Side-chain substitutions in a minibinder against MamA

The binder covers a long, mostly helical surface of the magnetosome protein MamA from Paramagnetospirillum magneticum, where aromatic and aliphatic patches lie among charged side chains. It is a minibinder of 68 residues with three helices.

The target sequence is: MSSKPSDILDEVTLYAHYGLSVAKKLGMNMVDAFRAAFSVNDDIRQVYYRDKGISHAKAGRYSQAVMLLEQVYDADAFDVDVALHLGIAYVKTGAVDRGTELLERSLADAPDNVKVATVLGLTYVQVQKYDLAVPLLIKVAEANPINFNVRFRLGVALDNLGRFDEAIDSFKIALGLRPNEGKVHRAIAFSYEQMGRHEEALPHFKKANELDEGASV

The starting binder is: MTKREKLLAALKILIRLIFEHPDGSPEREALSAAFRAVFAVLKPHRYEAWLDGPDGGDFEKDINDIDD

A model of the two together, with the target as the first chain:
Amino acid sequence: MSSKPSDILDEVTLYAHYGLSVAKKLGMNMVDAFRAAFSVNDDIRQVYYRDKGISHAKAGRYSQAVMLLEQVYDADAFDVDVALHLGIAYVKTGAVDRGTELLERSLADAPDNVKVATVLGLTYVQVQKYDLAVPLLIKVAEANPINFNVRFRLGVALDNLGRFDEAIDSFKIALGLRPNEGKVHRAIAFSYEQMGRHEEALPHFKKANELDEGASV
Amino acid sequence: MTKREKLLAALKILIRLIFEHPDGSPEREALSAAFRAVFAVLKPHRYEAWLDGPDGGDFEKDINDIDD
Repeated sequence: MSSKPSDILDEVTLYAHYGLSVAKKLGMNMVDAFRAAFSVNDDIRQVYYRDKGISHAKAGRYSQAVMLLEQVYDADAFDVDVALHLGIAYVKTGAVDRGTELLERSLADAPDNVKVATVLGLTYVQVQKYDLAVPLLIKVAEANPINFNVRFRLGVALDNLGRFDEAIDSFKIALGLRPNEGKVHRAIAFSYEQMGRHEEALPHFKKANELDEGASV
Repeated sequence: MTKREKLLAALKILIRLIFEHPDGSPEREALSAAFRAVFAVLKPHRYEAWLDGPDGGDFEKDINDIDD
């Protein structure tokens, strides 16, 4: 007995009729049965894309994170973790305005979220929106006082706003966290020089040079 | 090298030369004047792109740690 194309078609037709008969027996129509099965599979796919997309973002694979997280982002069912990591991935892939808008929305939804405030504050420094960076980085520094990069970038933002005394204070705190960072001494010196306090800048410039030379050992 | 990197390198050399001369000497005052002239050119660029060179890695490090 050979399998012919007509025999295969008859088998498919028989299976379709069997499936319909089973659905009728169970008191549901085929449309509702398919609807239910599709809905469950869609939910499973969205959870998988969410988790994979966040994993890509944490690993620095930002383009891949964007591709997955865009498919699961829902403004009406706001997921802060999706929005945060999609926002980061947008910034890192050059979609800066989309990224900052999304991070701003995330902070508005969760105003006390230190993680969102940290990322948004650092992003504002990166895009040179220093007046927006300062209040966020102050809040983050109060919540996590041992974060060197927050203290250093707060100082950079303050310096660019012309708030040089406050910048120096922030840089000195950063120096307490990492005493051998020549770039912090150089930043202090730049703030002093901006104030016309050349003689106070010189020892910090000298120290920065010495630390740069020592770092090569 | 970027313009920022060149100007920072120039400032680094001038600081070394300044401290090779006694405080108040004519050489030190001339070198300080040269330093201030280079700094005036550097001023708009000193924080231009924090992802250039060693500072850039801190942003990514902090982001990777935010879920702790």

All structures and changes in binding described here come from computational prediction, and none is measured in the lab. Each step is compared with the reference, the best design up to that point, beginning with the starting binder.

How do F39H and D68Y look for binding? Poor: predicted binding deteriorates, and the reference stays. In the binder's second helix, F39 rests against target F190, E193 and Q194, while the smaller, more polar histidine loses Q194. At the binder's tail, Y68 gains a hydrogen bond to target K115. Reduced packing at position 39 may outweigh that gain, though the substitutions are not tested separately.

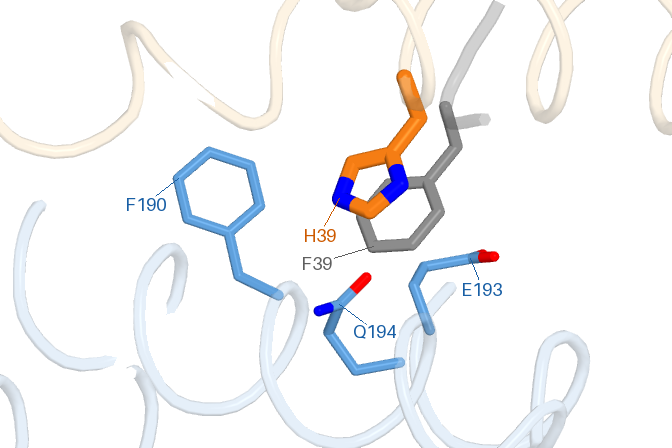
F39H beside target F190, E193 and Q194, with the old side chain gray, the new one orange and target residues blue. Dashes in these pictures mark polar contacts in a single prediction; the discussion ignores those that don't recur across predictions.

Should we expect K12L and E48D to leave binding intact, or change it? They leave predicted binding about intact, and neither is kept. In the first helix, leucine still touches target N209 but gives up a backbone hydrogen bond to it and the salt bridge to target D212. Binder position 48 hardly engages MamA either way. The salt bridge therefore seems dispensable.

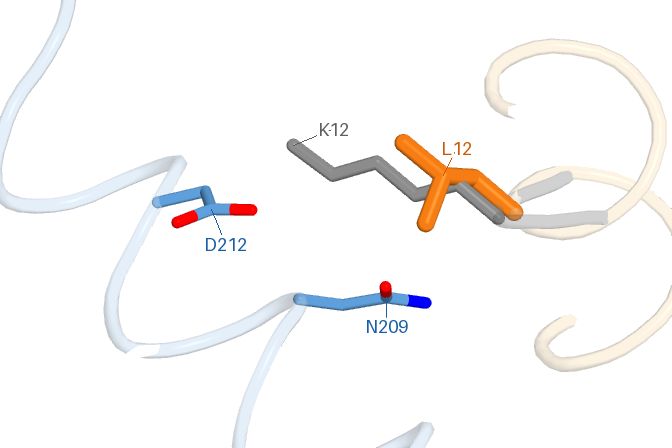
K12L with target N209 and D212.

How would R16H, F35V and D55Q change the interaction? They are predicted to weaken it, so the reference stands. Binder F35, in the second helix, spans target E193, H198 and F205, whereas valine reaches only H198. The other substitutions remove salt bridges to target E213 and K183, and the binder shifts its position. Any of these losses could contribute.

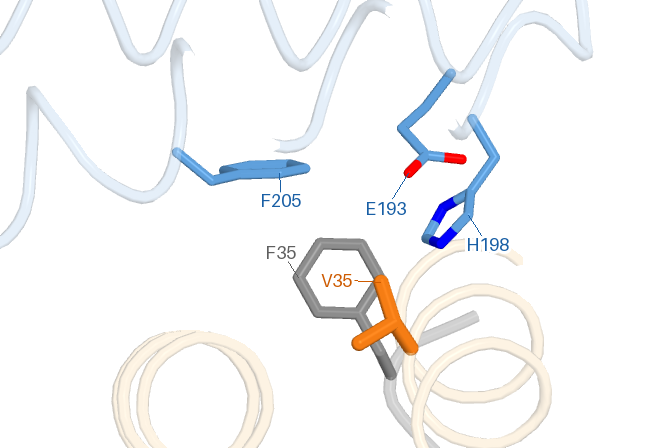
F35V with target E193, H198 and F205.

Is the combination of K43H, W50D and I66V affinity-enhancing, affinity-reducing or affinity-neutral? Affinity-neutral in the prediction, and it is set aside. In the second helix, H43 adds a hydrogen bond to target Q194. Binder W50 only grazes target R153, while D50 lies against target K183 and pairs with R186. In the tail, however, V66 loses isoleucine's hold on target K115 and V119. The pose moves, and gains may cancel losses.

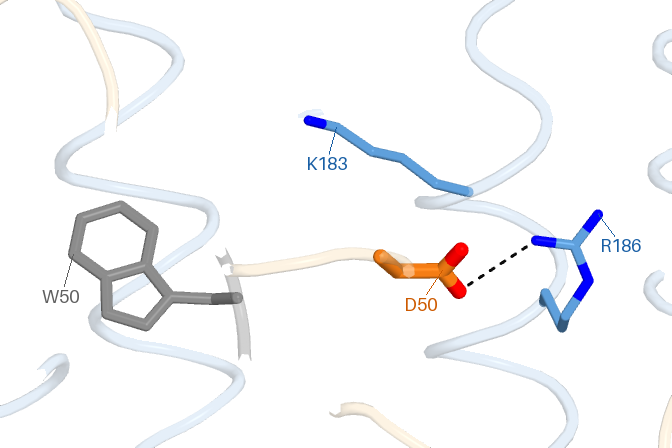
W50D with target K183 and R186, the old binder overlaid on the new pose.

How does W50D look when paired with D67E? Very promising: predicted binding improves greatly, and this becomes the reference. Binder D50 sits against target F152 and K183 and forms a salt bridge with R186, a plausible fit for a small acid in a basic patch. In the tail, E67 lets go of target K58, H85 and K115, but also escapes the like charge of target D81. Since W50D also appears in the previous, neutral step, it cannot take the credit alone.

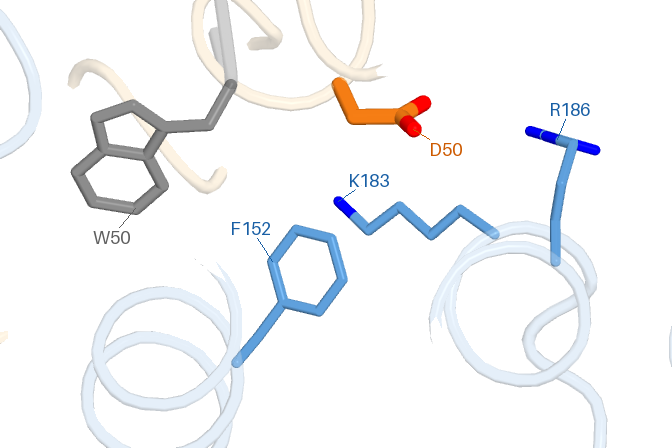
W50D with target F152, K183 and R186, the old binder overlaid on the new pose.

Should G57P, I63V and I66V leave binding intact, or change it? Modelled binding stays about the same, and the reference is retained. Proline preserves the loop's backbone hydrogen bond to target K92, and V63, in the third helix, still meets target K115 and T118. Binder V66 slips away from target V114 and K115, apparently at little cost.

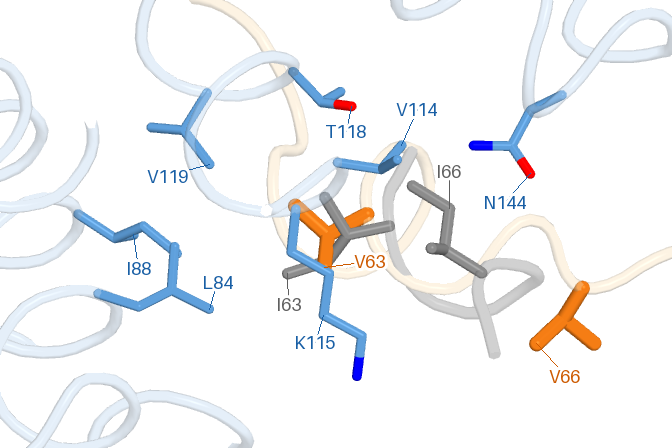
I63V and I66V near target V114, K115, T118 and V119.

How would R36K and F39Y change the interaction? They would strengthen it, according to the prediction, and both enter the reference. Binder K36 settles against target H198, which arginine only brushes. Binder Y39 keeps the ring's contacts with target F190, E193 and Q194 and adds a hydrogen bond to Q194. Adding a polar bond without sacrificing packing is a likely benefit, although either substitution may be responsible.

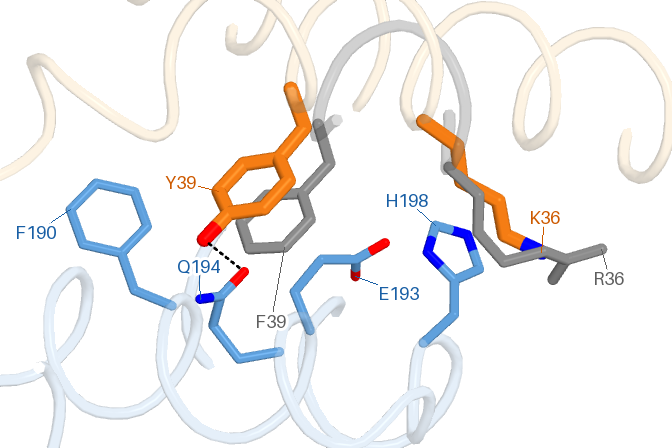
F39Y and R36K with target F190, E193, Q194 and H198.

Do D58E and E60Q enhance affinity, reduce it or leave it alone? They are computed to be neutral and are not carried forward. The longer E58 reaches from the binder's loop to form a salt bridge with target R178. In the third helix, Q60 trades a hydrogen bond to target H85 for one to Y62 and loses contact with target A57 and I88. This looks like an even exchange.

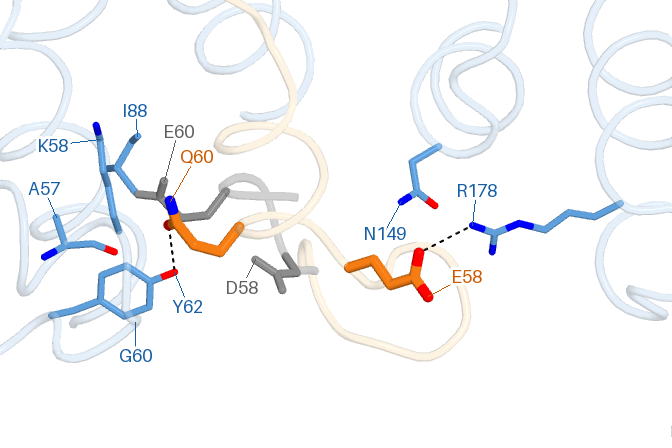
E60Q and D58E near target A57, K58, Y62, I88 and R178.

How do R28Y, D58F and E60Y look for binding? Very poor: predicted binding falls sharply, and they are dropped. In the second helix, Y28 replaces a salt bridge to target E199 with a hydrogen bond and packing. Binder F58 meets target Y62, and Y60 retains glutamate's partners. Elsewhere, binder L42 loses target F190. Removing these charges and adding bulky rings may disturb the fit, but the local contacts do not explain so large a decline.

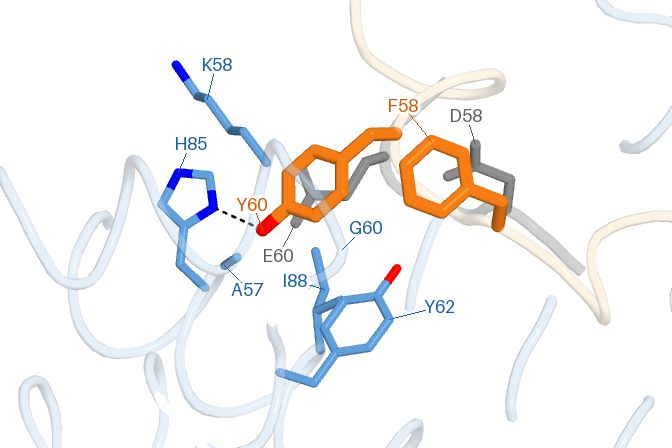
E60Y and D58F near target K58, Y62, H85 and I88.

Should we expect F19Y and I66V to alter binding? No, predicted binding is essentially intact, and the reference holds. In the first helix, Y19 covers target L202 and K206 just as phenylalanine does, with no new bond for its hydroxyl. Binder V66 keeps target V114 and exchanges K115 for N144.

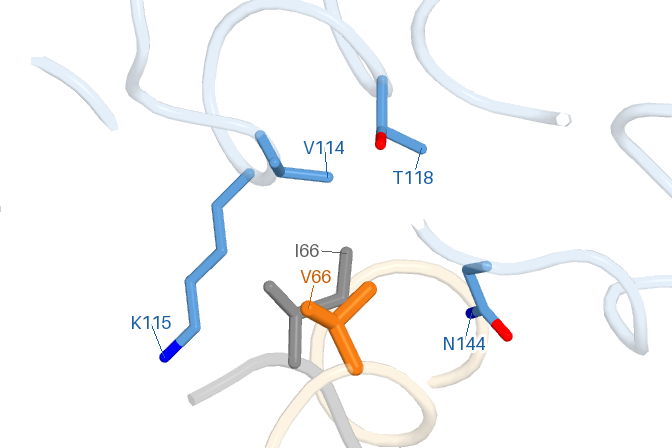
I66V with target V114, K115, T118 and N144.

How would R46K, Y47M and D50K change the interaction? They are expected to weaken it greatly, and none is kept. Binder K46 loses arginine's salt bridge to target D159 and its contact with F190. Binder M47 also leaves F190, although it reaches target F171. Binder K50 abandons target F152 and K183, plausibly because a positive charge is unwelcome in that basic patch. The damage cannot be divided among these second-helix substitutions.

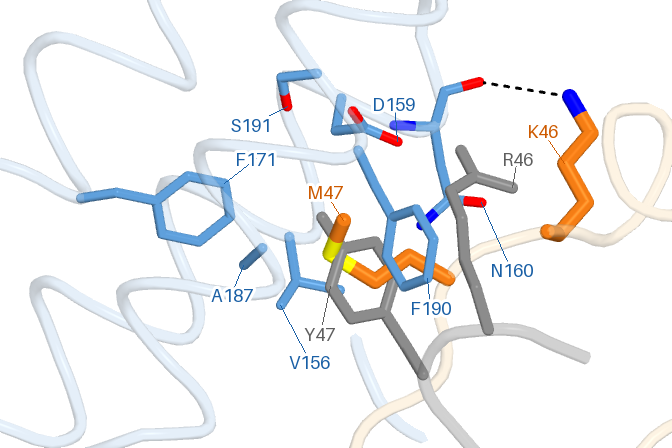
Y47M and R46K near target V156, D159, N160, F171 and F190.

Which category fits K12A, D50F and D58E: enhancing, reducing or neutral? Probably affinity-reducing in the prediction, so the reference remains. Binder A12 has only a faint contact with target N209, while E58 again pairs with target R178. Binder F50 lies across target F152, R153 and V156 but leaves K183. Because changes at binder positions 12 and 58 are tolerated in earlier steps, suspicion falls on the loss of the aspartate at 50.

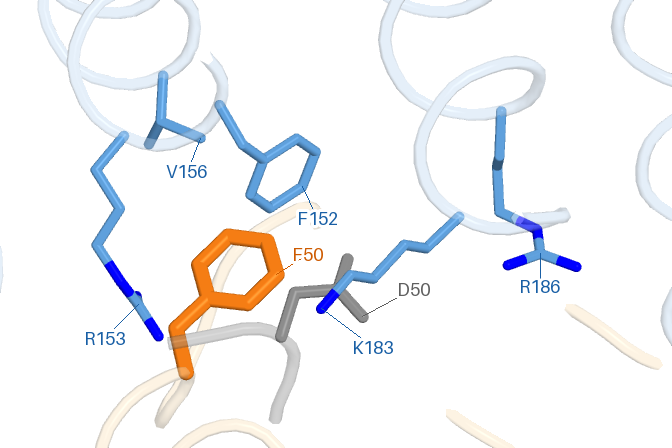
D50F with target F152, R153, V156, K183 and R186.

How do I15T, R16K and D23E look for binding? Mildly promising: predicted binding improves slightly, making this the reference. In the first helix, T15 keeps target F205 and K206, and K16 remains marginal to target E213. Binder loop residue E23 now touches target E199 despite their like charges, and binder F19 and F35 gain target P203 and L202 respectively. Slightly closer packing may explain the gain.

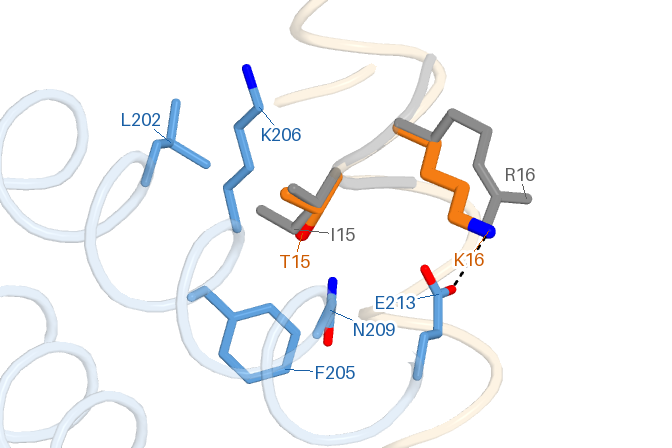
I15T and R16K near target L202, F205, K206 and E213.

Should E23H and G57L leave binding intact, or change it? They leave it about intact in the model and are not adopted. Binder H23 replaces the like-charge pairing at target E199 with a hydrogen bond, and L57 adds contacts with target L122 and Q126. Losses elsewhere, including the hydrogen bond from binder Y39 to target Q194, may offset these gains.

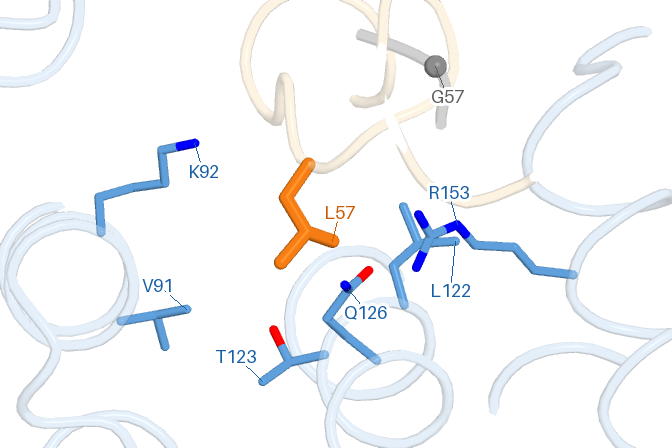
G57L near target K92, L122 and Q126, the old binder overlaid on the new pose.

How would D62A and I66T change the interaction? They would slightly weaken the modelled interaction, so the reference stays. In the third helix, D62 hydrogen-bonds to target N147 and N149 and touches L122. Alanine retains only the backbone bond to N147. Binder T66 still finds partners in target V114, T118 and N144, which makes the missing aspartate the likelier cause.

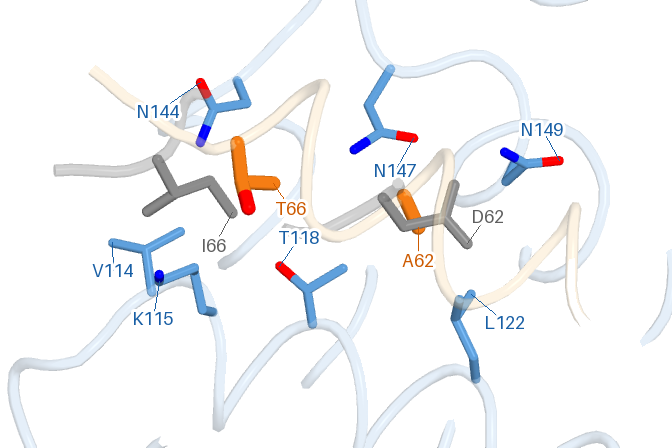
D62A and I66T near target V114, T118, L122, N144, N147 and N149.

Are S32L and Y39K together affinity-enhancing, affinity-reducing or affinity-neutral? Strongly affinity-reducing, by prediction, and both are discarded. In the reference, binder S32 hydrogen-bonds to target H198, and Y39 covers target F190, E193 and Q194. The variant cannot be placed reliably on MamA, so its contacts are unknown. Leucine may crowd a small polar site, and lysine may be a poor stand-in for a flat ring.

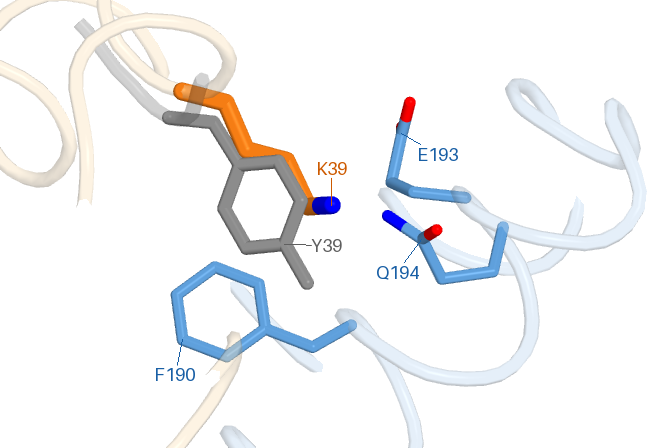
Y39K with target F190, E193 and Q194.

How do Y47F and I66K look for binding? Somewhat poor: predicted binding slips slightly, and neither is retained. Binder F47 keeps tyrosine's packing and adds target F171, but lacks the hydroxyl that bonds to target D159. Binder K66 leaves target V114 and K115, perhaps repelled by the latter. Either loss could account for the decline.

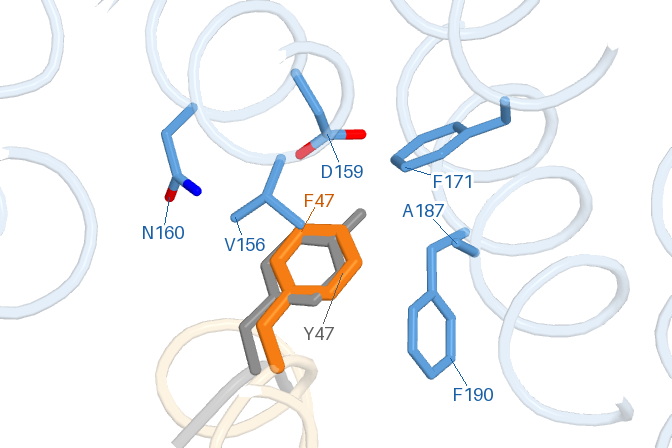
Y47F near target V156, D159, F171, A187 and F190.

Should we expect G56Y, G57W and D68Y to change binding? Predicted binding is about unchanged, and the reference stands. In the binder's loop, Y56 adds hydrogen bonds to target R178 and K183, and W57 lies against target V91, K92 and Q126. Binder Y68 also bonds to R178, while F35 loses target F205. The added contacts bring no net benefit, possibly because replacing flexible glycines strains the loop.

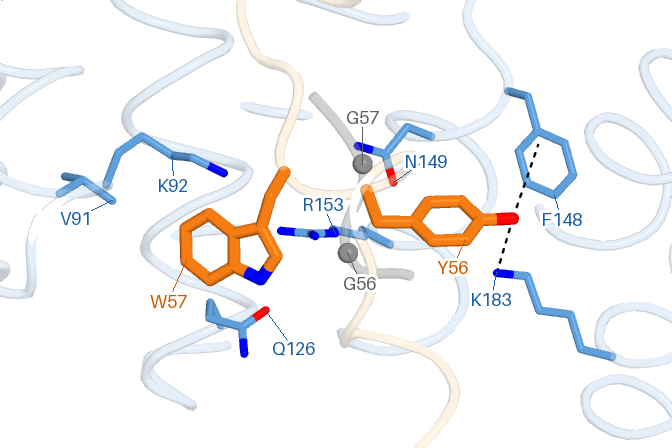
G56Y and G57W near target V91, K92, Q126, F148, N149 and K183.

The best design overall carries I15T, R16K, D23E, R36K, F39Y, W50D and D67E, and its predicted binding is far better than that of the start.

Its sequence is: MTKREKLLAALKILTKLIFEHPEGSPEREALSAAFKAVYAVLKPHRYEADLDGPDGGDFEKDINDIED

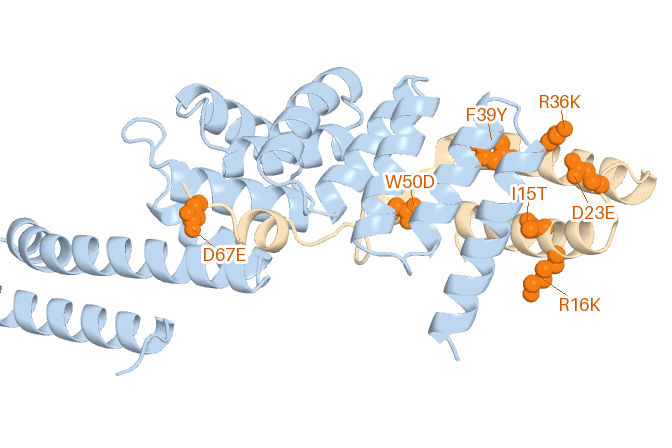
The whole final complex, with the target pale blue, the binder pale orange and side chains that differ from the start as orange spheres.

What does MamA want from a binder? The predictions favor a second helix that surrounds target F190 with binder Y39, L42, R46 and Y47. They prefer a large aromatic ring at binder position 39, arginine and tyrosine at 46 and 47 to engage target D159, and aspartate at 50 beside target K183. Near target H198, they favor a small polar residue at binder position 32 and phenylalanine at 35. On one flank, binder T15, I18 and F19 cover the patch around target L202 and F205. On the other, binder F59 and I63 supply hydrophobic packing, while E60 and D62 supply hydrogen bonds.

All these preferences are inferred from grouped substitutions. With that caution, the predictions argue against shrinking the rings at binder positions 35 and 39, putting lysine at 39 or 50, removing the hydrogen-bonding groups at 47 and 62, or replacing the charges at 28, 58 and 60 with aromatics all at once. The binder's loop glycines and tail tolerate several substitutions, but extra contacts there do not reliably improve predicted binding.